# Nanobody mutations against the PhiH1 repressor-like protein

A phenylalanine stood out at the target site, an aromatic ring on a helix among several acidic side chains. The target was the PhiH1 repressor-like protein from Halobacteria, possibly a single domain of it, and the binder was a nanobody (VHH). All structures and binding effects here were computed and would need confirmation by experiment.

Target: MKPVDDQILELMRDEGNLTPRAVDDFGVAVSDYAGDRFSVLRRYGLVERISRGLYRLTDDGRAYLDEELDAAELEPVE

Starting nanobody: QVQLVETGGGLVQPGGSLRLSCTASGFTFEDYAMTWYRQAPGKQRELVAVIGYRGGRTNYTDSVRGRFTISRDNTKNMVYLQMNSLKPEDTAVYYCNVIGNDSWGQGTQVTVSS

Predicted starting complex, target first:
Amino acid sequence: MKPVDDQILELMRDEGNLTPRAVDDFGVAVSDYAGDRFSVLRRYGLVERISRGLYRLTDDGRAYLDEELDAAELEPVE
Amino acid sequence: QVQLVETGGGLVQPGGSLRLSCTASGFTFEDYAMTWYRQAPGKQRELVAVIGYRGGRTNYTDSVRGRFTISRDNTKNMVYLQMNSLKPEDTAVYYCNVIGNDSWGQGTQVTVSS
């Protein structure tokens, strides 16, 4: 997990479903890097892809932000 | 099907103001962030502004910050761009769009010229 990952998840909690381009538009991370981070976040089950390039915050992602889930306890999903 | 109709463009003198409107349909408007982009002749389409689905968080490209204001009305499925202190370099076709959509409307022409 990187500091930018928390910023992306917080942005999703505040602003809803996002694409890597939208993360860039909001000024949080450049689009290519945001895409790489979305792949990591999806593998840990914190976000899910609901269509091409579009991601949604999962219940685990919300619990992670609320400090109900420790980053050291995360396991990749698949 | 997503439909986006931009209006409000026109010819204006430097220092002038315009208000652009975007009418959106074909999706659940209040669930998505919305954007304004612009494209000047011979240039790539560029971000102007973005607004989150509840209207609380916005961002702007540096060249328009402090002069342009994005807003939305979820009861009318409308997005607005208030453009103040217009400069010749703001001349472009302006497009609104919804996050995740790859289709574009016809846009609205803004021309800033003395």

Numbering runs sequentially along each chain and follows no antibody scheme. At the start, the binder's Ala33, Val50, Arg57 and Asn59 surrounded that ring, target Phe26. CDR2 also met target Asp14 and Glu15, while the framework reached target Asp25. Each variant was built on the best design so far, called the reference, and compared with it. All mutations were in the nanobody.

## p.Ile99Thr

With p.Ile99Thr in CDR3, the variant came out behind in the prediction. Ile99 had rested against target Thr19 and Ala22, whereas the threonine variant could not be placed reliably. A shorter side chain bearing a hydroxyl probably suited this small nonpolar contact less well.

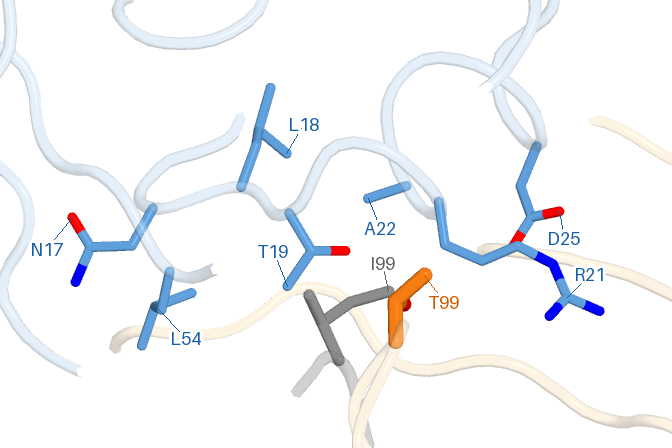
p.Ile99Thr near target Thr19 and Ala22, with the old side chain in gray, the new one in orange and target residues in blue. In every panel, a dashed line is a polar contact in that particular model; the description keeps to bonds found in a majority of the models.

## p.Ala33Pro/p.Arg54Ser/p.Ile99Val

The modelled interface improved greatly with p.Ala33Pro/p.Arg54Ser/p.Ile99Val, and this variant became the reference. In CDR1, Pro33 kept alanine's contact with target Phe26 and added Gly16. Val99 retained target Thr19 and Ala22 and also touched Leu18. Valine is about the size of threonine, which suggests that polarity had been threonine's drawback.

In CDR2, Arg54 had hydrogen-bonded to the backbone of target Asp14, whereas Ser54 bonded to Glu15 through both backbone and side chain. The binder's Gly56 backbone also engaged Glu15, and its Asp31 formed a backbone-to-backbone hydrogen bond with target Asn17. Binder Arg57 lost its salt bridges to Asp14 and Glu15. Close backbone contact may have outweighed that loss, but no single mutation could be credited.

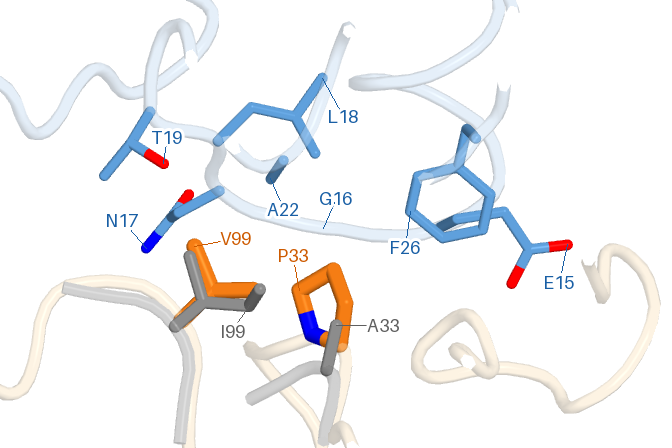
p.Ile99Val and p.Ala33Pro with target Gly16, Leu18, Thr19, Ala22 and Phe26.

## p.Tyr32Leu/p.Pro33Ser

The CDR1 pair p.Tyr32Leu/p.Pro33Ser was computed to be unfavorable. Tyr32 had lain against target Asn17 and Leu54, but leucine reached only Leu54. Ser33 still touched target Phe26 but gave up proline's contact with Gly16. Both changes thus loosened contact with the same target loop, and serine may also have made CDR1 more flexible.

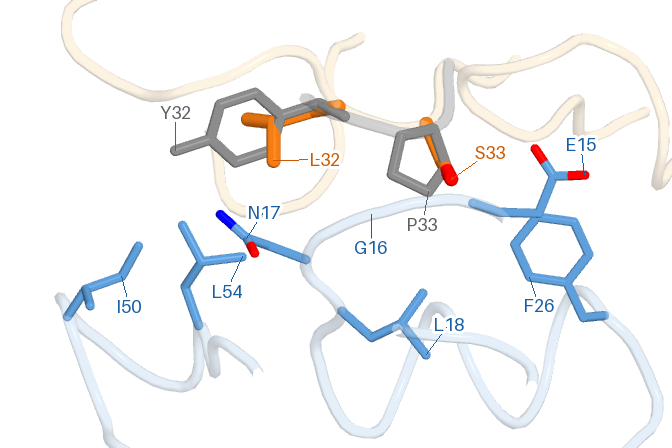
p.Pro33Ser and p.Tyr32Leu beside target Gly16, Asn17, Phe26 and Leu54.

## p.Tyr32Phe/p.Gly52Glu

The p.Tyr32Phe/p.Gly52Glu variant was expected to be a much weaker binder, and it had no dependable docked position. Phenylalanine removed only the hydroxyl from the ring that had met target Asn17 and Leu54. Gly52 in CDR2 had just grazed target Glu15 and Phe26, so glutamate brought bulk and negative charge close to another acid. That seemed the likelier cause, although the pair was not separated.

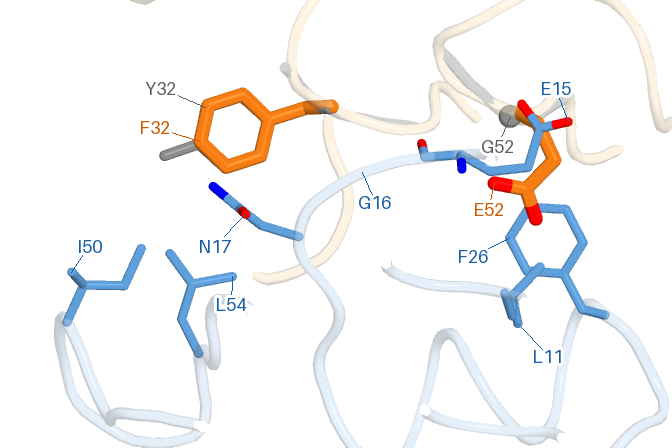
p.Gly52Glu and p.Tyr32Phe laid onto the earlier design's pose, near target Glu15, Asn17, Phe26 and Leu54.

## p.Gly52Ala/p.Tyr53Phe

In CDR2, p.Gly52Ala/p.Tyr53Phe fell far behind in the prediction and left the binding mode uncertain. Tyr53 had lain against target Glu15 and hydrogen-bonded to it through backbone atoms, which phenylalanine also has. This pointed tentatively to position 52, where even a methyl group might crowd Glu15 and Phe26 or disturb a loop shape that depended on glycine.

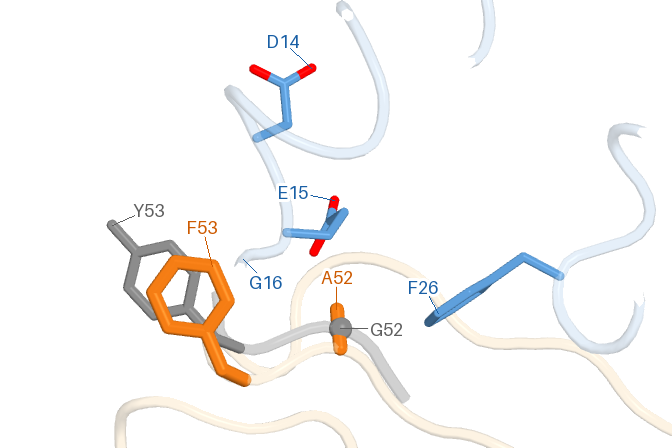
p.Tyr53Phe and p.Gly52Ala next to target Glu15, Gly16 and Phe26.

## p.Tyr32Asp/p.Ile51Phe

Predicted binding was much worse for p.Tyr32Asp/p.Ile51Phe, which yielded no trustworthy complex. Aspartate replaced the CDR1 ring against target Asn17 and Leu54 with a short, charged group. Ile51 in CDR2 had only brushed target Phe26, so a larger residue there may have acted by distorting the loop's base. The contacts did not show which change mattered.

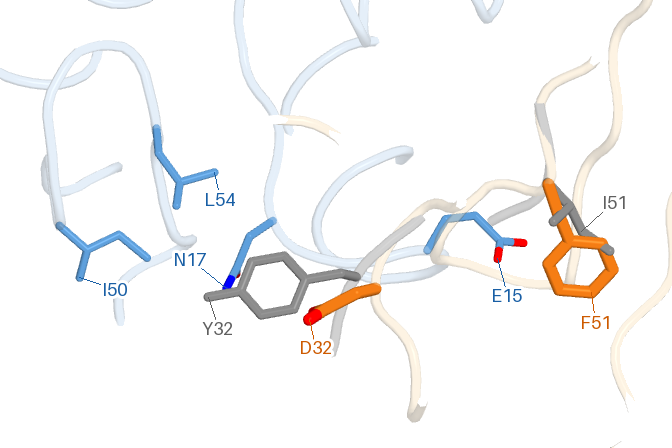
p.Tyr32Asp and p.Ile51Phe superimposed on the earlier design's pose, with target Glu15, Asn17 and Leu54.

## p.Tyr53Asp/p.Ser54Val

With p.Tyr53Asp/p.Ser54Val, the modelled interface deteriorated sharply and no clear pose emerged. Both original CDR2 residues had hydrogen-bonded to target Glu15. Aspartate placed a like charge near that glutamate, while valine removed serine's bonding hydroxyl and added a branched, nonpolar group. Either could have unsettled the loop's grip.

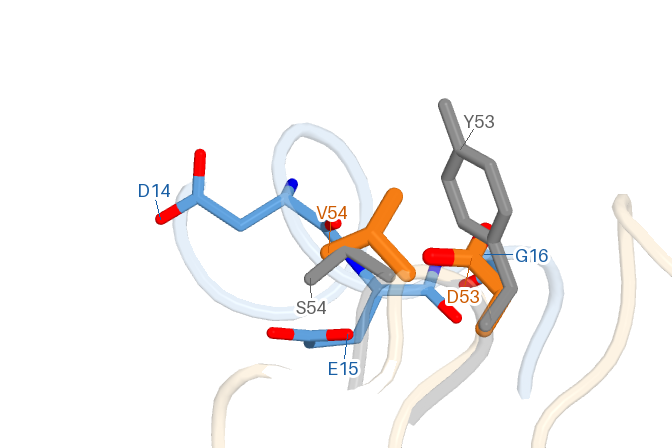
p.Tyr53Asp and p.Ser54Val laid onto the earlier design's pose, by target Asp14, Glu15 and Gly16.

## p.Arg57Phe

On its own, p.Arg57Phe was computed to be strongly unfavorable. Arg57 in CDR2 had stretched across target Leu11, Glu15 and Phe26, with its backbone bonded to Glu15. The phenylalanine variant could not be docked with confidence. Even without its salt bridges, arginine probably suited this spot because its flexible chain covered nonpolar surface while its charge complemented the nearby acids.

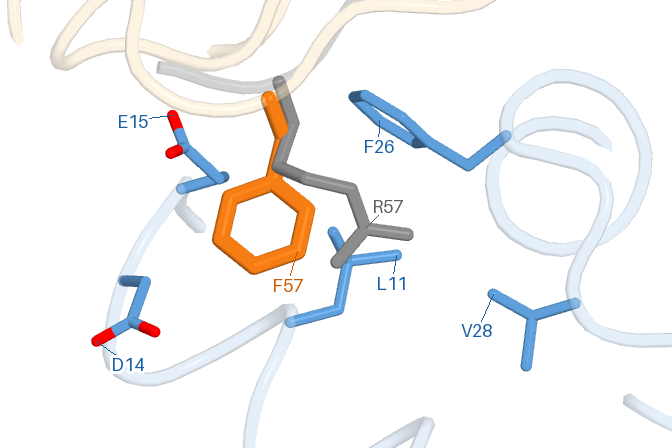
p.Arg57Phe among target Leu11, Asp14, Glu15 and Phe26.

## p.Gly52Leu

The single mutation p.Gly52Leu was predicted to bind far worse, again without a credible pose. Glycine's light contact with target Glu15 and Phe26 might have looked like a gap to fill. However, glutamate, alanine and now leucine, tested alone, had all appeared in much poorer variants. The simplest inference was that the loop had no room for a side chain here.

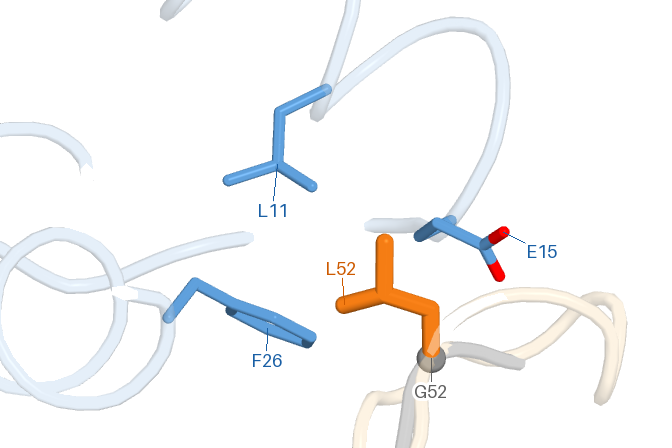
p.Gly52Leu overlaid on the earlier design's pose, facing target Leu11, Glu15 and Phe26.

## p.Asp31His/p.Pro33Leu/p.Asn59Trp

A much weaker binder was expected from p.Asp31His/p.Pro33Leu/p.Asn59Trp, whose placement was unreliable. In CDR1, Asp31 had bonded to target Asn17 through its backbone, and Pro33 had fitted against Gly16 and Phe26. In CDR2, Asn59 had touched target Phe26 and hydrogen-bonded to the Asp25 backbone. All three replacements were larger, so crowding around Phe26 was plausible, though no one mutation could be blamed.

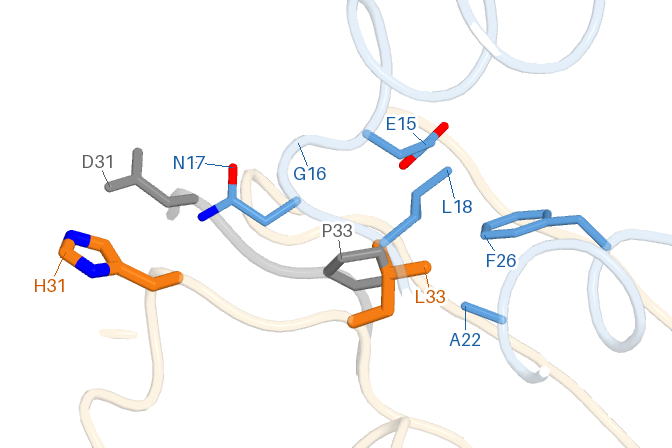
p.Pro33Leu and p.Asp31His with target Gly16, Asn17 and Phe26.

## p.Tyr32Asn

With p.Tyr32Asn in CDR1, the variant came out ahead in the prediction and became the reference. Asparagine gave up tyrosine's contact with target Leu54 but stayed against Asn17 and hydrogen-bonded to it. Binder Glu30 gained a hydrogen bond to Asn17 and a salt bridge with target Arg56, while binder Asp31 lost its backbone bond to Asn17. A neutral amide can both donate and accept hydrogen bonds, which may have suited Asn17 better than the leucine, phenylalanine or aspartate tried in combinations.

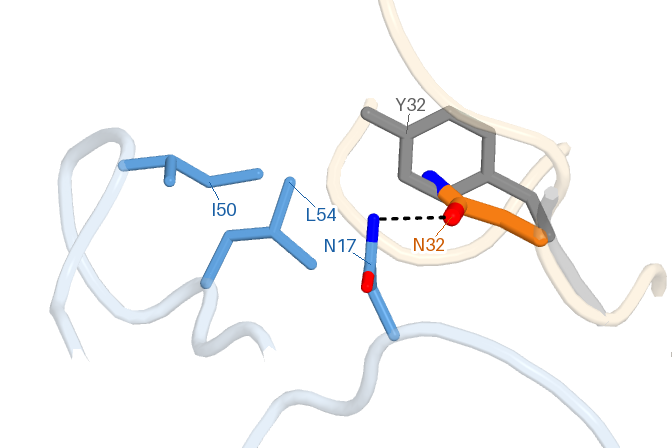
p.Tyr32Asn near target Asn17, Ile50 and Leu54.

## p.Val50Ile/p.Gly55Asn/p.Gly100Phe

The combination p.Val50Ile/p.Gly55Asn/p.Gly100Phe was predicted to bind worse. In CDR2, Ile50 added target Ala22 to valine's contacts with Asp25 and Phe26. Asn55 made backbone hydrogen bonds to target Asp14 and Glu15, where glycine had only skimmed Glu15. In CDR3, Phe100 turned a faint contact with target Leu54 into packing.

Meanwhile, binder Glu30 lost its bonds to target Asn17 and Arg56, and Asn32 no longer packed against Asn17, although Asp31 regained its backbone bond. The added bulk may have shifted the fit, but the contacts gave no clear explanation.

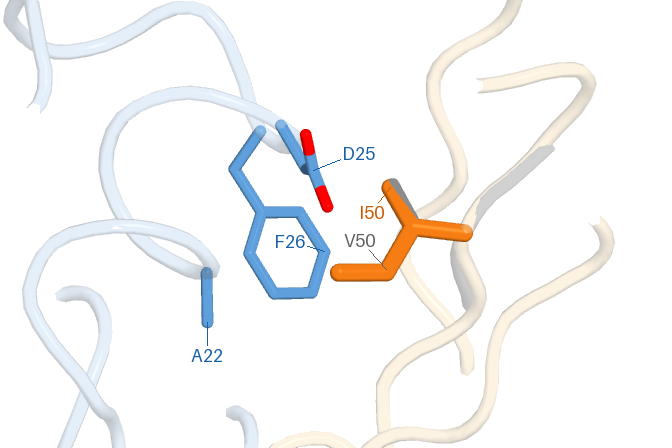
p.Val50Ile against target Ala22, Asp25 and Phe26.

## p.Glu30Pro/p.Arg57Phe/p.Gly100Ser

For p.Glu30Pro/p.Arg57Phe/p.Gly100Ser, the modelled interface deteriorated greatly and no pose was convincing. Proline in CDR1 removed the carboxylate that had bonded to target Asn17 and Arg56. Serine enlarged a CDR3 glycine lying close to target Thr19 and Leu54. Replacing Arg57, which covered target Leu11, Glu15 and Phe26, had already been very costly alone and could have accounted for the result.

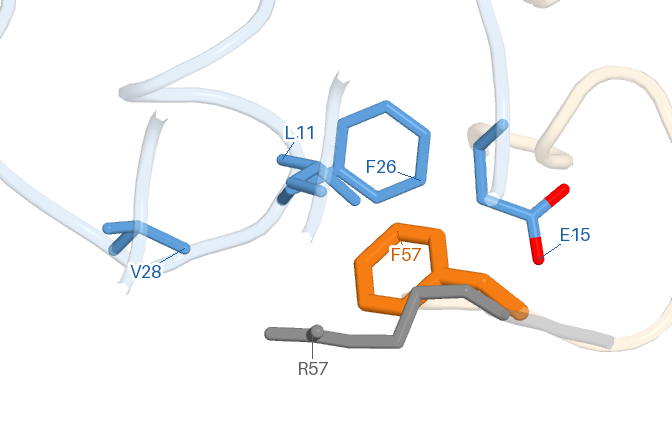
p.Arg57Phe laid onto the earlier design's pose, with target Leu11, Glu15, Phe26 and Val28.

## p.Asn59Tyr

The CDR2 mutation p.Asn59Tyr was computed to be highly unfavorable. Tyrosine lay against target Asp25, Phe26 and Gly27 but lacked asparagine's hydrogen bond to the Asp25 backbone. Across the interface, binder Glu30 lost its bond to target Asn17, and Asn32 lost its packing there. Broader contact apparently could not replace a well-placed amide.

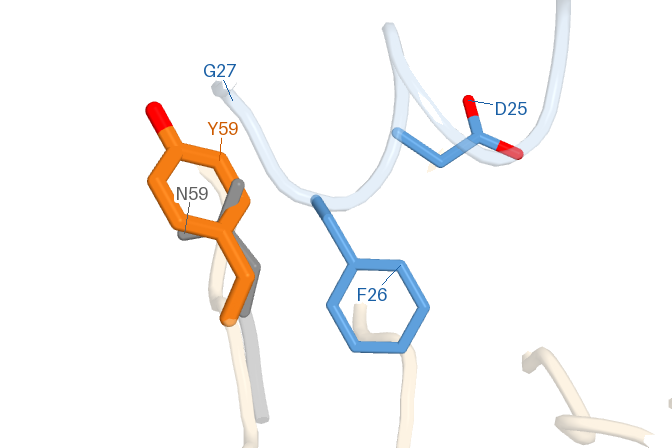
p.Asn59Tyr alongside target Asp25, Phe26 and Gly27.

## p.Tyr53Thr/p.Asn59Gly

Also in CDR2, p.Tyr53Thr/p.Asn59Gly came out far behind in the prediction. Thr53 preserved tyrosine's interactions with target Glu15 and added a hydrogen bond to its backbone. Gly59 lost the bond to target Asp25 and the packing on Phe26, leaving only a faint touch on Asp25. Binder Glu30 lost its bonds and Asn32 its packing, while Asp31 rejoined target Asn17. Removing Asn59 seemed the likelier cause, since both larger and smaller replacements had now accompanied large predicted losses.

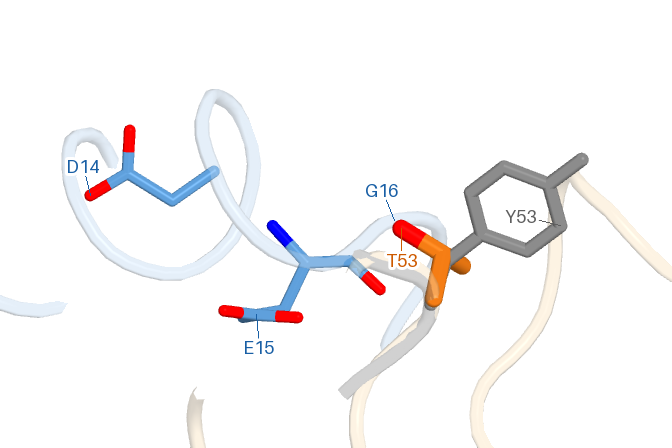
p.Tyr53Thr beside target Asp14, Glu15 and Gly16.

## p.Thr35Lys/p.Tyr53Ala

The p.Thr35Lys/p.Tyr53Ala variant was expected to be a stronger binder and became the reference. Thr35 in CDR1 had scarcely reached target Asp25, whereas the longer lysine formed a salt bridge with it and lay against Ala22. Ala53 kept the packing and backbone hydrogen bonds to target Glu15, so these did not require a ring.

Binder Glu30 lost its bonds to target Asn17 and Arg56, Asn32 lost its packing, and Asp31 recovered its backbone bond. The same shift had occurred in poorer variants, so it was a weak guide to outcome. The new salt bridge was a plausible source of the gain, but neither mutation was tested alone.

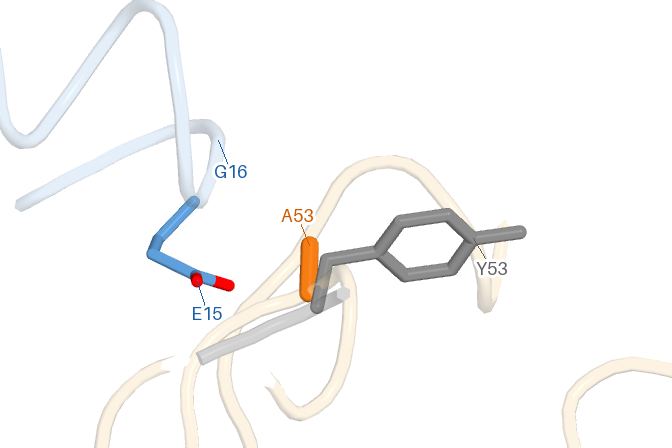
p.Tyr53Ala next to target Glu15 and Gly16.

## Final design and target preferences

The best design overall carried p.Tyr32Asn/p.Ala33Pro/p.Thr35Lys/p.Tyr53Ala/p.Arg54Ser/p.Ile99Val. It was predicted to bind far better than the starting nanobody, with a confidently modelled interface.

Final nanobody: QVQLVETGGGLVQPGGSLRLSCTASGFTFEDNPMKWYRQAPGKQRELVAVIGASGGRTNYTDSVRGRFTISRDNTKNMVYLQMNSLKPEDTAVYYCNVVGNDSWGQGTQVTVSS

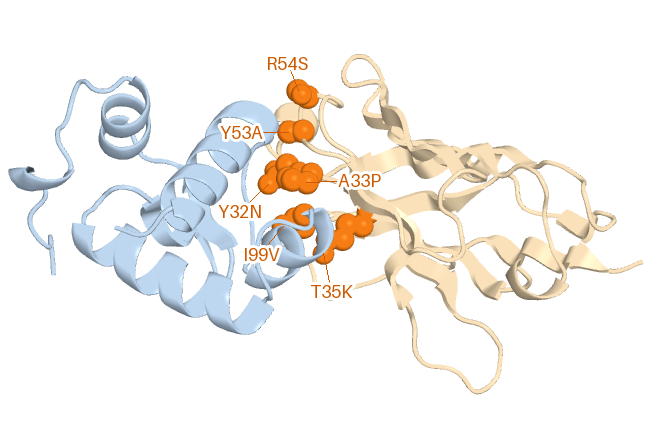
The whole final complex, with the target in pale blue, the binder in pale orange and side chains that differ from the start as orange spheres.

The predictions favored a close fit around target Phe26, supplied by binder Pro33, Val50, Arg57 and Asn59. Target Glu15 was held by the backbone of binder residues 53, 54, 56 and 57 and by the Ser54 hydroxyl. Glycine was preferred at binder position 52 and arginine at 57, while alanine sufficed at 53.

At target Asp25, the favored design offered a positive charge from Lys35, packing from Leu47 and Val50, and an amide from Asn59 directed at the backbone. Target Asn17 was best matched by a neutral amide at binder position 32. The patch of target Leu18, Thr19 and Ala22 suited a compact nonpolar residue at binder position 99.

The predictions argued against any of the side chains tried at binder position 52, aromatic replacements at 57 or 59, and a polar threonine at 99. Less certainly, they disfavored new acids near target Glu15. Extra contact was not enough to improve predicted binding when it cost a well-placed hydrogen bond.